Client: The target is a DUF4276 domain-containing protein from Streptosporangiaceae: MIDPITIASIVEGDGEVSALPVLLRRIAETLSVWNVRIPPPRRIPRSKLIAPGGVEDAVLQASYQVTGTGGILLLIDSDDDCPASLGPALLQRAREARGDRGTSVVLAHREFEAWFLAAAASLSGCRGLADPLDPPPDPEGIRGAKEWLSARKTDGTPYKPTVDQAGLVGAFDMEQARKAAPSFDKFWRDVERLLRGGA

The starting minibinder is: MTAAERKLLNAFLDPESRRNLIFLIRMLRKEEAGGKLTPEEEARRERAKRKLREVRPKMEAYYGGAMEEELRLLDAVLNDEDPDDVAR

Backbone model:
């Protein structure tokens, strides 16, 4: 039996702990990669990850879960940092800690929920969201993507990551998100690379 | 602000890059309206371009093709060209 491809993940938010495995499995299925293991993500606050030693410790711990091929995925929100500066800086630190594993660092542009805004049309009526649900012109330019979703809930409940995020990643149209959210397109390409055992 | 300008600006989250882009767009519009840049405005424009040129290859490497449109708009502004003329 060939060992599974493992993607061990590090996230900053509680909603991503349940949502990210759903999303990774959907991508694996889309790519016809069936022999994949996705351990529960490790949740570590952003400030701790960025601090000296933080990403190094997190990557080392995640690496023990990687059996066979695959690698490590760190997913955090970019907030007001430049993703093209911070991402490579964190990646270099991660590779210094465990350079023999494939590693990816992805910063969601501002926050994860921007990916739902990018594919908002595909989420029309999902989990109490408005129908139709029209995407904003620049989904990754919205400050307050969680608030944007809450404002469009029609069932009397706000959007809450721990309640809704996993369901929405199970439903949203990933190709719409790839076209409208460059950070999601990078995420998708990085996951594809990890699933193919390379680089 | 036009759709192209907004798309370009939204590609940059850090305050320094955003201030530099806003300044470059403002100078572009000033010249399009027939104005002339002061020597201080010209110096500020060159500093803004230099800083953004430092970030440009990092963006291309990090996004691996995902921001091709945004980089094309950036290149137009770095060459004092109207990003609306190269927008798709």
């Amino acid at each position: 039996m060939i060992d599974p491809i493992t993607i061990a993940s590090i996230v900053e938010g509680d909603g991503e702990v349940s949502a990210l495995p759903v999303l990774l499995r959907r991508i694996a299925e889309t790519l016809s990669v069936w022999n994949v293991r996705i351990p529960p993500p490790r949740r570590i606050p952003r400030s701790k990850l960025i601090a000296p030693g933080g990403v190094e410790d997190a990557v080392l711990q995640a690496s023990y879960q990687v059996t066979g091929t695959g690698g490590i995925l760190l997913l955090i929100d970019s907030d007001d940092d430049c993703p093209a500066s911070l991402g490579p800086a964190l990646l270099q630190r991660a590779r210094e800690a465990r350079g023999d594993r494939g590693t990816s660092v992805v910063l969601a542009h501002r926050e994860f929920e921007a990916w739902f805004l990018a594919a908002a049309a595909s989420l029309s009526g999902c989990r109490g969201l408005a129908d139709p649900l029209d995407p904003p012109p620049d989904p990754e330019g919205i400050r307050g993507a969680k608030e944007w979703l809450s404002a469009r809930k029609t069932d009397g409940t706000p959007y809450k990551p721990t309640v809704d995020q996993a369901g929405l990643v199970g439903a949203f149209d990933m190709e719409q998100a790839r076209k409208a959210a460059p950070s999601f397109d990078k995420f998708w390409r990085d996951v594809e690379r990890l699933l193919r055992g390379g680089a | 602000m036009t759709a192209a300008e907004r798309k370009l600006l939204n590609a940059f989250l850090d305050p320094e890059s955003r201030r530099n882009l806003i300044f470059l767009i403002r100078m572009l519009r000033k010249e399009e309206a027939g104005g002339k840049l002061t020597p201080e405005e010209e110096a500020r424009r060159e500093r803004a371009k230099r800083k953004l040129r430092e970030v440009r290859p990092k963006m291309e490497a990090y996004y691996g093709g995902a921001m091709e449109e945004e980089l094309r708009l950036l290149d137009a502004v770095l060459n004092d060209e109207d990003p609306d003329d190269v927008a798709r």

Consultant: Every structure and binding outcome here is computed, not measured.

Client: Binder Y62 packs against target P83, A84, P88 and K186, with hydrogen bonds to L107's backbone and, through its own backbone, to K186. Does Y62->K improve predicted recognition?

Consultant: No, it worsens greatly, and no reliable pose emerges. Flexible lysine probably cannot replace the ring's packing, and target K186 may repel it.

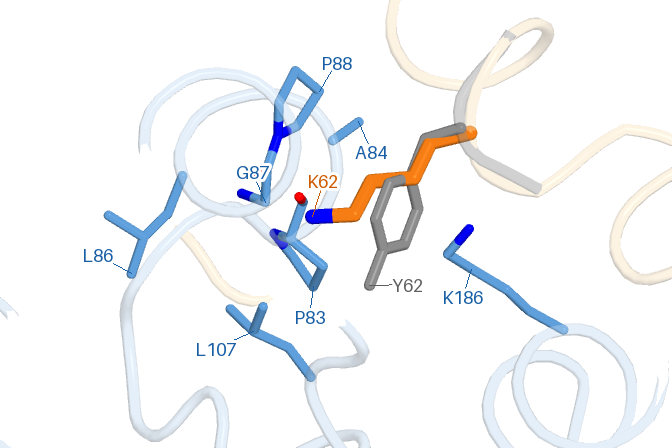
Y62->K overlaid on the earlier pose near target P83, L107 and K186, with the old side chain gray, the new orange and the target blue. Dashes in these pictures mark polar contacts in a single prediction; the text counts only contacts that most of the models share.

Client: Does predicted binding survive Y62->Q, at that same position, intact?

Consultant: No, it weakens sharply, again without a dependable pose. Glutamine is neutral, so losing tyrosine likely matters more than adding charge.

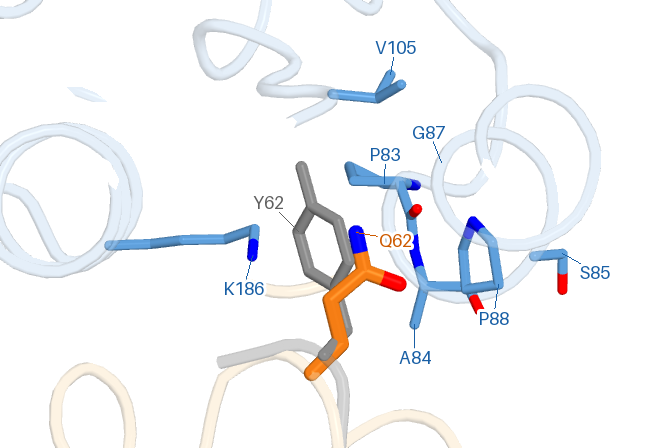
Y62->Q overlaid on the earlier pose near target P83, P88 and K186.

Client: Binder K58 rests on target A84. Would K58->R hurt the predicted grip?

Consultant: No, it should hold steady. Arginine keeps that contact and hydrogen-bonds to target S85, for no clear benefit. The starting design remains the template.

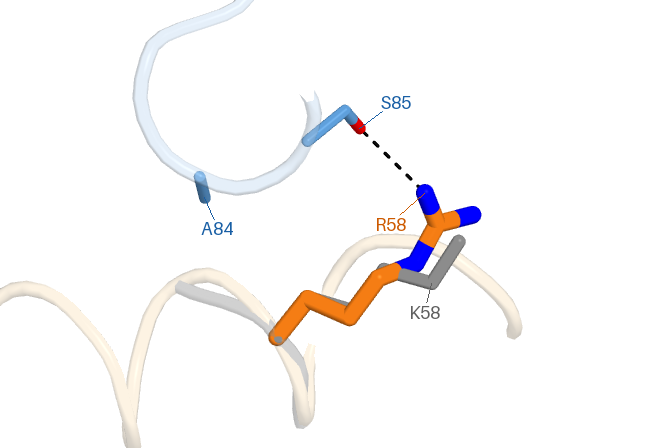
K58->R beside target A84 and S85.

Client: Binder loop residue L13 packs against target D80, P83, H109 and R110. Say we engineer in L13->A. Predicted gain, loss, or no real change?

Consultant: Gain, and this candidate becomes the template. Alanine only brushes those residues and their neighbors. Leucine may be too bulky for this largely polar patch.

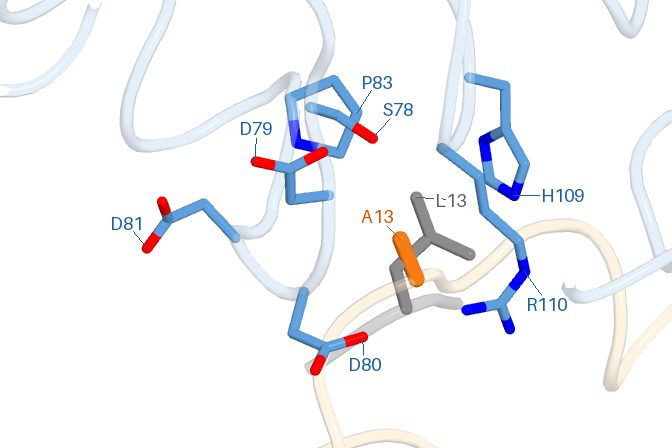
L13->A among target D80, P83, H109 and R110.

Client: Back at binder K58, against target A84, does K58->H improve predicted recognition?

Consultant: No, it worsens. Histidine still touches A84, and binder Y63 picks up target P182, so contacts leave the loss unexplained. Length or positive charge, which lysine and arginine share, may matter.

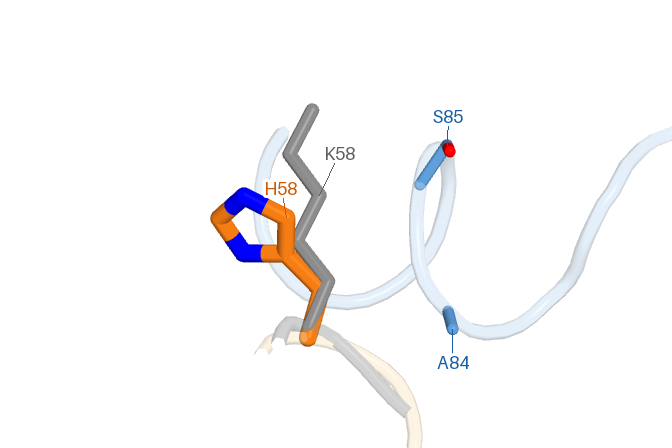
K58->H beside target A84 and S85.

Client: Binder A11, in the first helix, grazes target H109. Does predicted binding survive A11->T intact?

Consultant: No, it weakens, though the contact stays similar. Threonine's branched side chain may suit the helix less well.

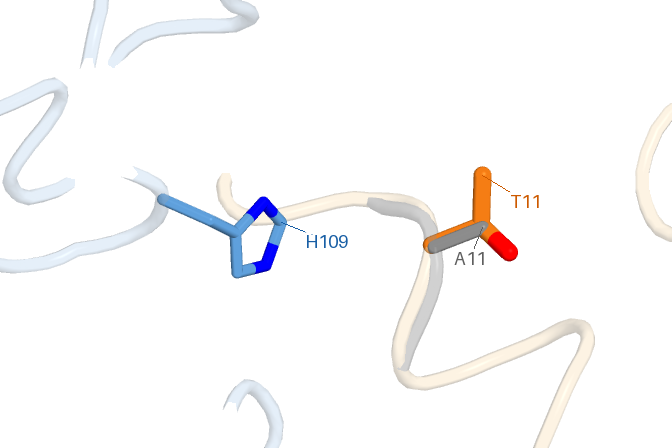
A11->T near target H109.

Client: Binder loop residue F12 only skims target H109 and R110. Would F12->T hurt the predicted grip?

Consultant: Yes, severely. Threonine's backbone hydrogen-bonds to R110 and binder Y63 gains target P182, but Y63's packing and Y62's backbone bond with target K186 disappear. Phenylalanine may help hold the binder's shape.

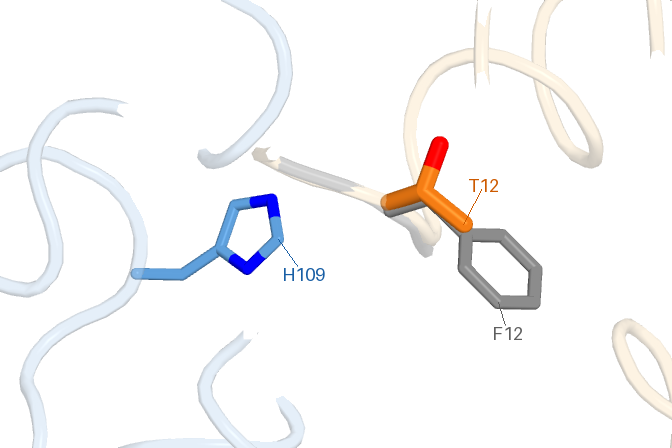
F12->T near target H109.

Client: Binder A13 lightly touches target S78 through D81, P83, H109, R110 and R143. With A13->Y, is the prediction gain, loss, or no real change?

Consultant: Loss. Tyrosine packs much as leucine does and hydrogen-bonds to target S78 and D81's backbone, but binder R6 loses its salt bridge to target D138. Bulk here probably shifts the binder, despite the added contacts.

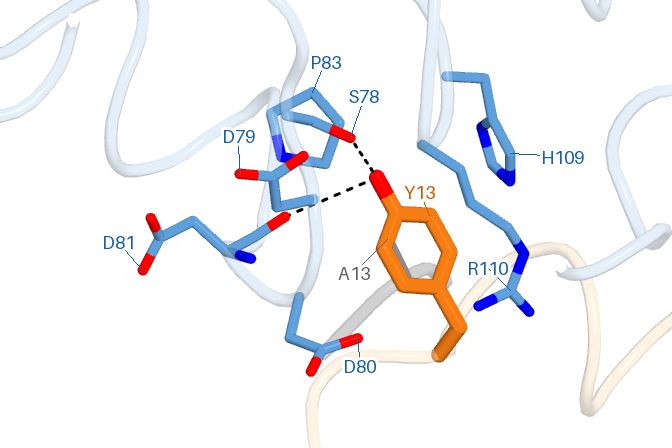
A13->Y among target S78, D81, H109 and R110.

Client: Binder N10 touches target G141 and hydrogen-bonds through its backbone to H109; binder D14 lies against target C82. Does N10->Q with D14->L improve predicted recognition?

Consultant: No, it worsens greatly, with no trustworthy pose. Removing an acidic loop residue could be costly, but neither substitution can be singled out.

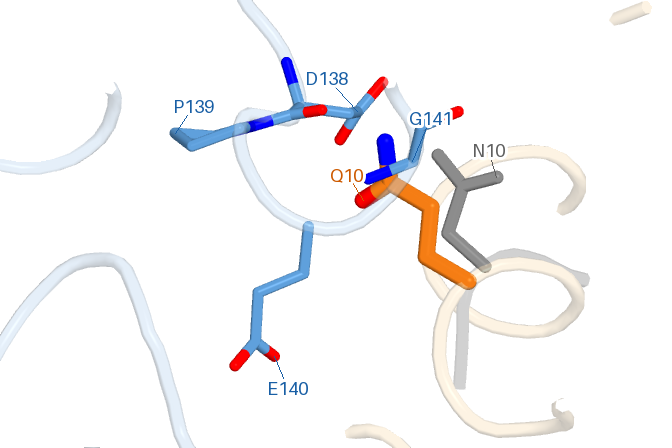
N10->Q overlaid on the earlier pose near target D138 and G141.

Client: Does predicted binding survive N10->M alone, at that same spot by target H109 and G141?

Consultant: Yes, intact, and the template stays as it is. Methionine keeps the backbone bond to H109 and packs on target D138 and G141, suggesting asparagine's side chain is replaceable.

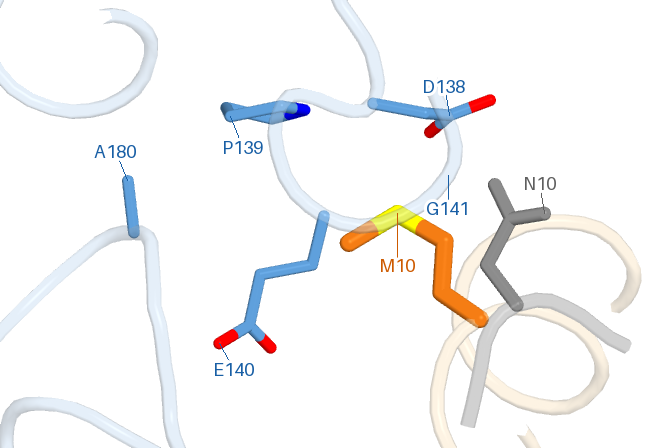
N10->M beside target D138 and G141.

Client: Binder A66, in the fourth helix, sits against target P182 and D185. Would A66->T hurt the predicted grip?

Consultant: Yes, badly, leaving no convincing pose. The helices probably meet too closely here for a branched side chain.

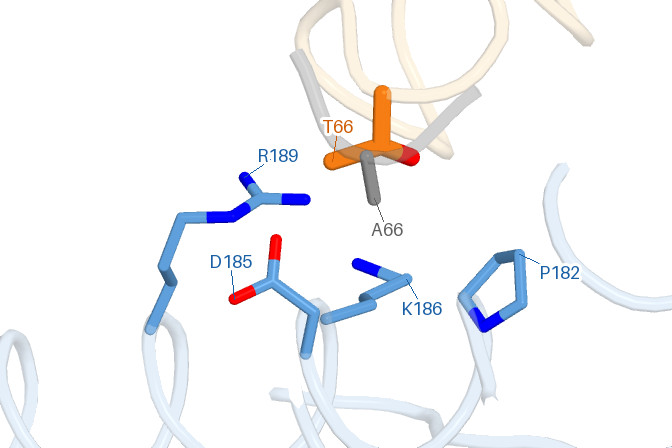
A66->T near target P182, D185, K186 and R189.

Client: Binder V55, in the third helix, scarcely reaches target C82. Say we introduce V55->L. Predicted gain, loss, or no real change?

Consultant: Gain, so the template takes it on. Leucine packs against C82, its extra reach plausibly closing a small hydrophobic gap.

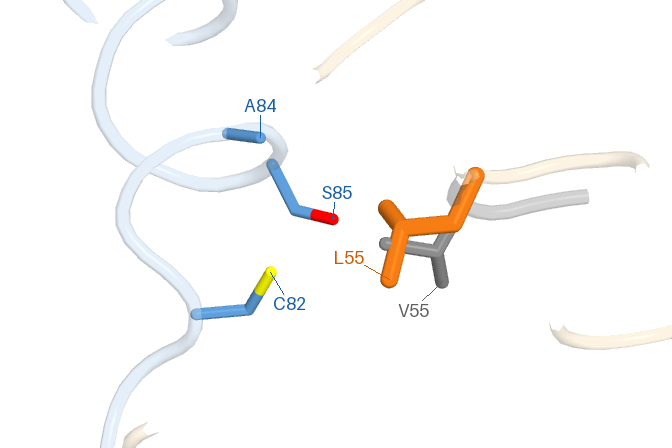
V55->L beside target C82, A84 and S85.

Client: Binder R18, in the second helix, lies near target R110. Does R18->Q improve predicted recognition?

Consultant: Yes, and it carries forward. Glutamine lightly touches target R110 and R143, and being neutral, it likely relieves repulsion between positive charges.

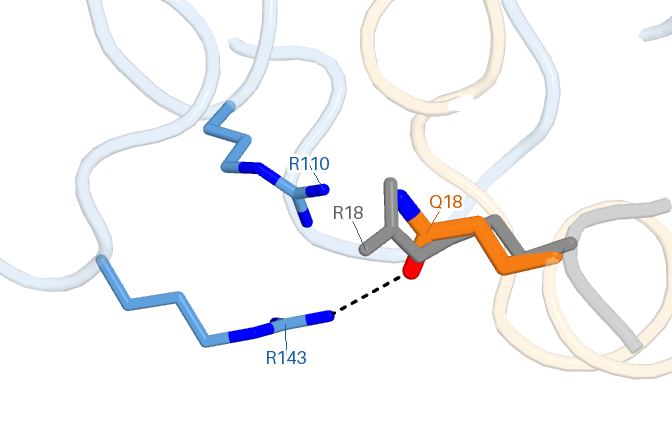
R18->Q near target R110 and R143.

Client: Binder K7 has no lasting target contact, and binder E70 grazes target P182. Does predicted binding survive K7->H with E70->Q intact?

Consultant: Yes, and it improves; both join the template. Binder H7 and N10 now pack against and hydrogen-bond to target D138, replacing R6's salt bridge, while Q70 still only grazes P182. The new bonds may explain the gain, but neither substitution is isolated.

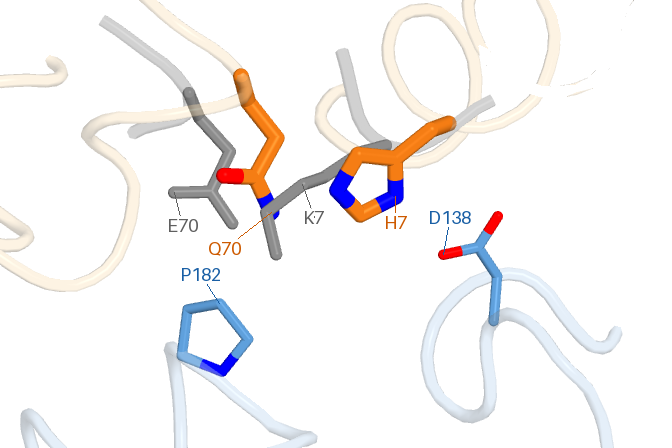
K7->H and E70->Q with target D138 and P182.

Client: Binder E31, in the second helix, makes no regular contact with the target. Would E31->R hurt the predicted grip?

Consultant: No, it should hold steady. Arginine makes none either, so the charge reversal is probably too remote to matter. The template keeps E31.

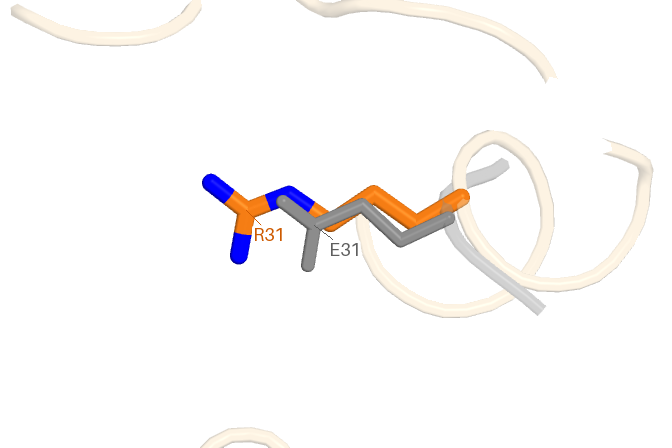
E31->R, with no target residue close enough to draw.

Client: Binder A13 brushes the target around D80, H109 and R110; binder Y62 packs on target P83, A84, P88 and K186 and bonds to L107's backbone. Say we combine A13->R and Y62->T. Predicted gain, loss, or no real change?

Consultant: A large loss, with no credible pose. Either could be responsible: arginine adds bulk and positive charge near R110, while threonine removes the ring.

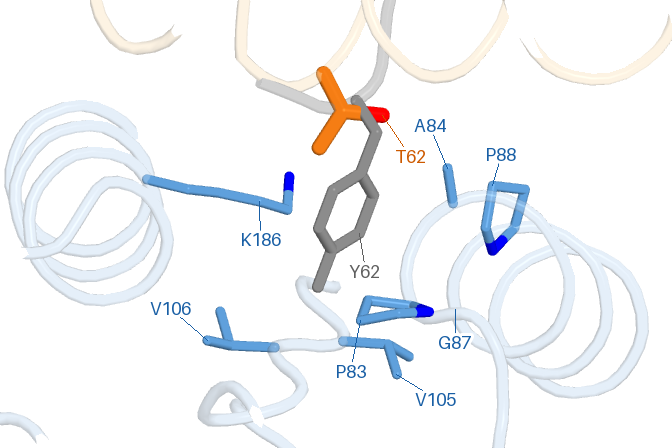
Y62->T overlaid on the earlier pose near target P83, P88 and K186.

Client: Which design comes out best?

Consultant: The template carrying K7->H, L13->A, R18->Q, V55->L and E70->Q, predicted to bind far better than the start, with a confidently modelled interface: MTAAERHLLNAFADPESQRNLIFLIRMLRKEEAGGKLTPEEEARRERAKRKLRELRPKMEAYYGGAMEEQLRLLDAVLNDEDPDDVAR

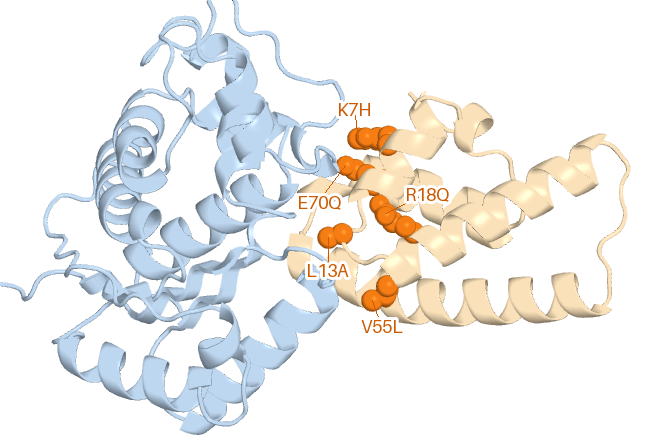
The final complex, with the target pale blue, the binder pale orange and the substituted side chains as orange spheres.

Client: What does this target want from a binder?

Consultant: The predictions favor tyrosine at binder position 62, packed among target P83, A84, P88 and K186 and bonded to L107's backbone. Around it, binder L55 and M59 offer hydrophobic side chains to target C82 and A84, while binder Y63, a small A66 and M67 cover target P182. Lysine or arginine serves at binder position 58.

Across the rest of the interface, they favor a small residue at binder position 13 and neutral glutamine at 18, which hydrogen-bonds to target R143 in the final model. Binder H7 and N10 supply hydrogen bonds to target D138, and N10's backbone bonds to H109. Keeping binder D14 against C82 is prudent, though its role is not isolated.

They disfavor replacing binder Y62, bulk at 13, positive charge at 18, histidine at 58, and threonine at 11, 12 or 66. Extra contacts alone do not ensure better predicted binding.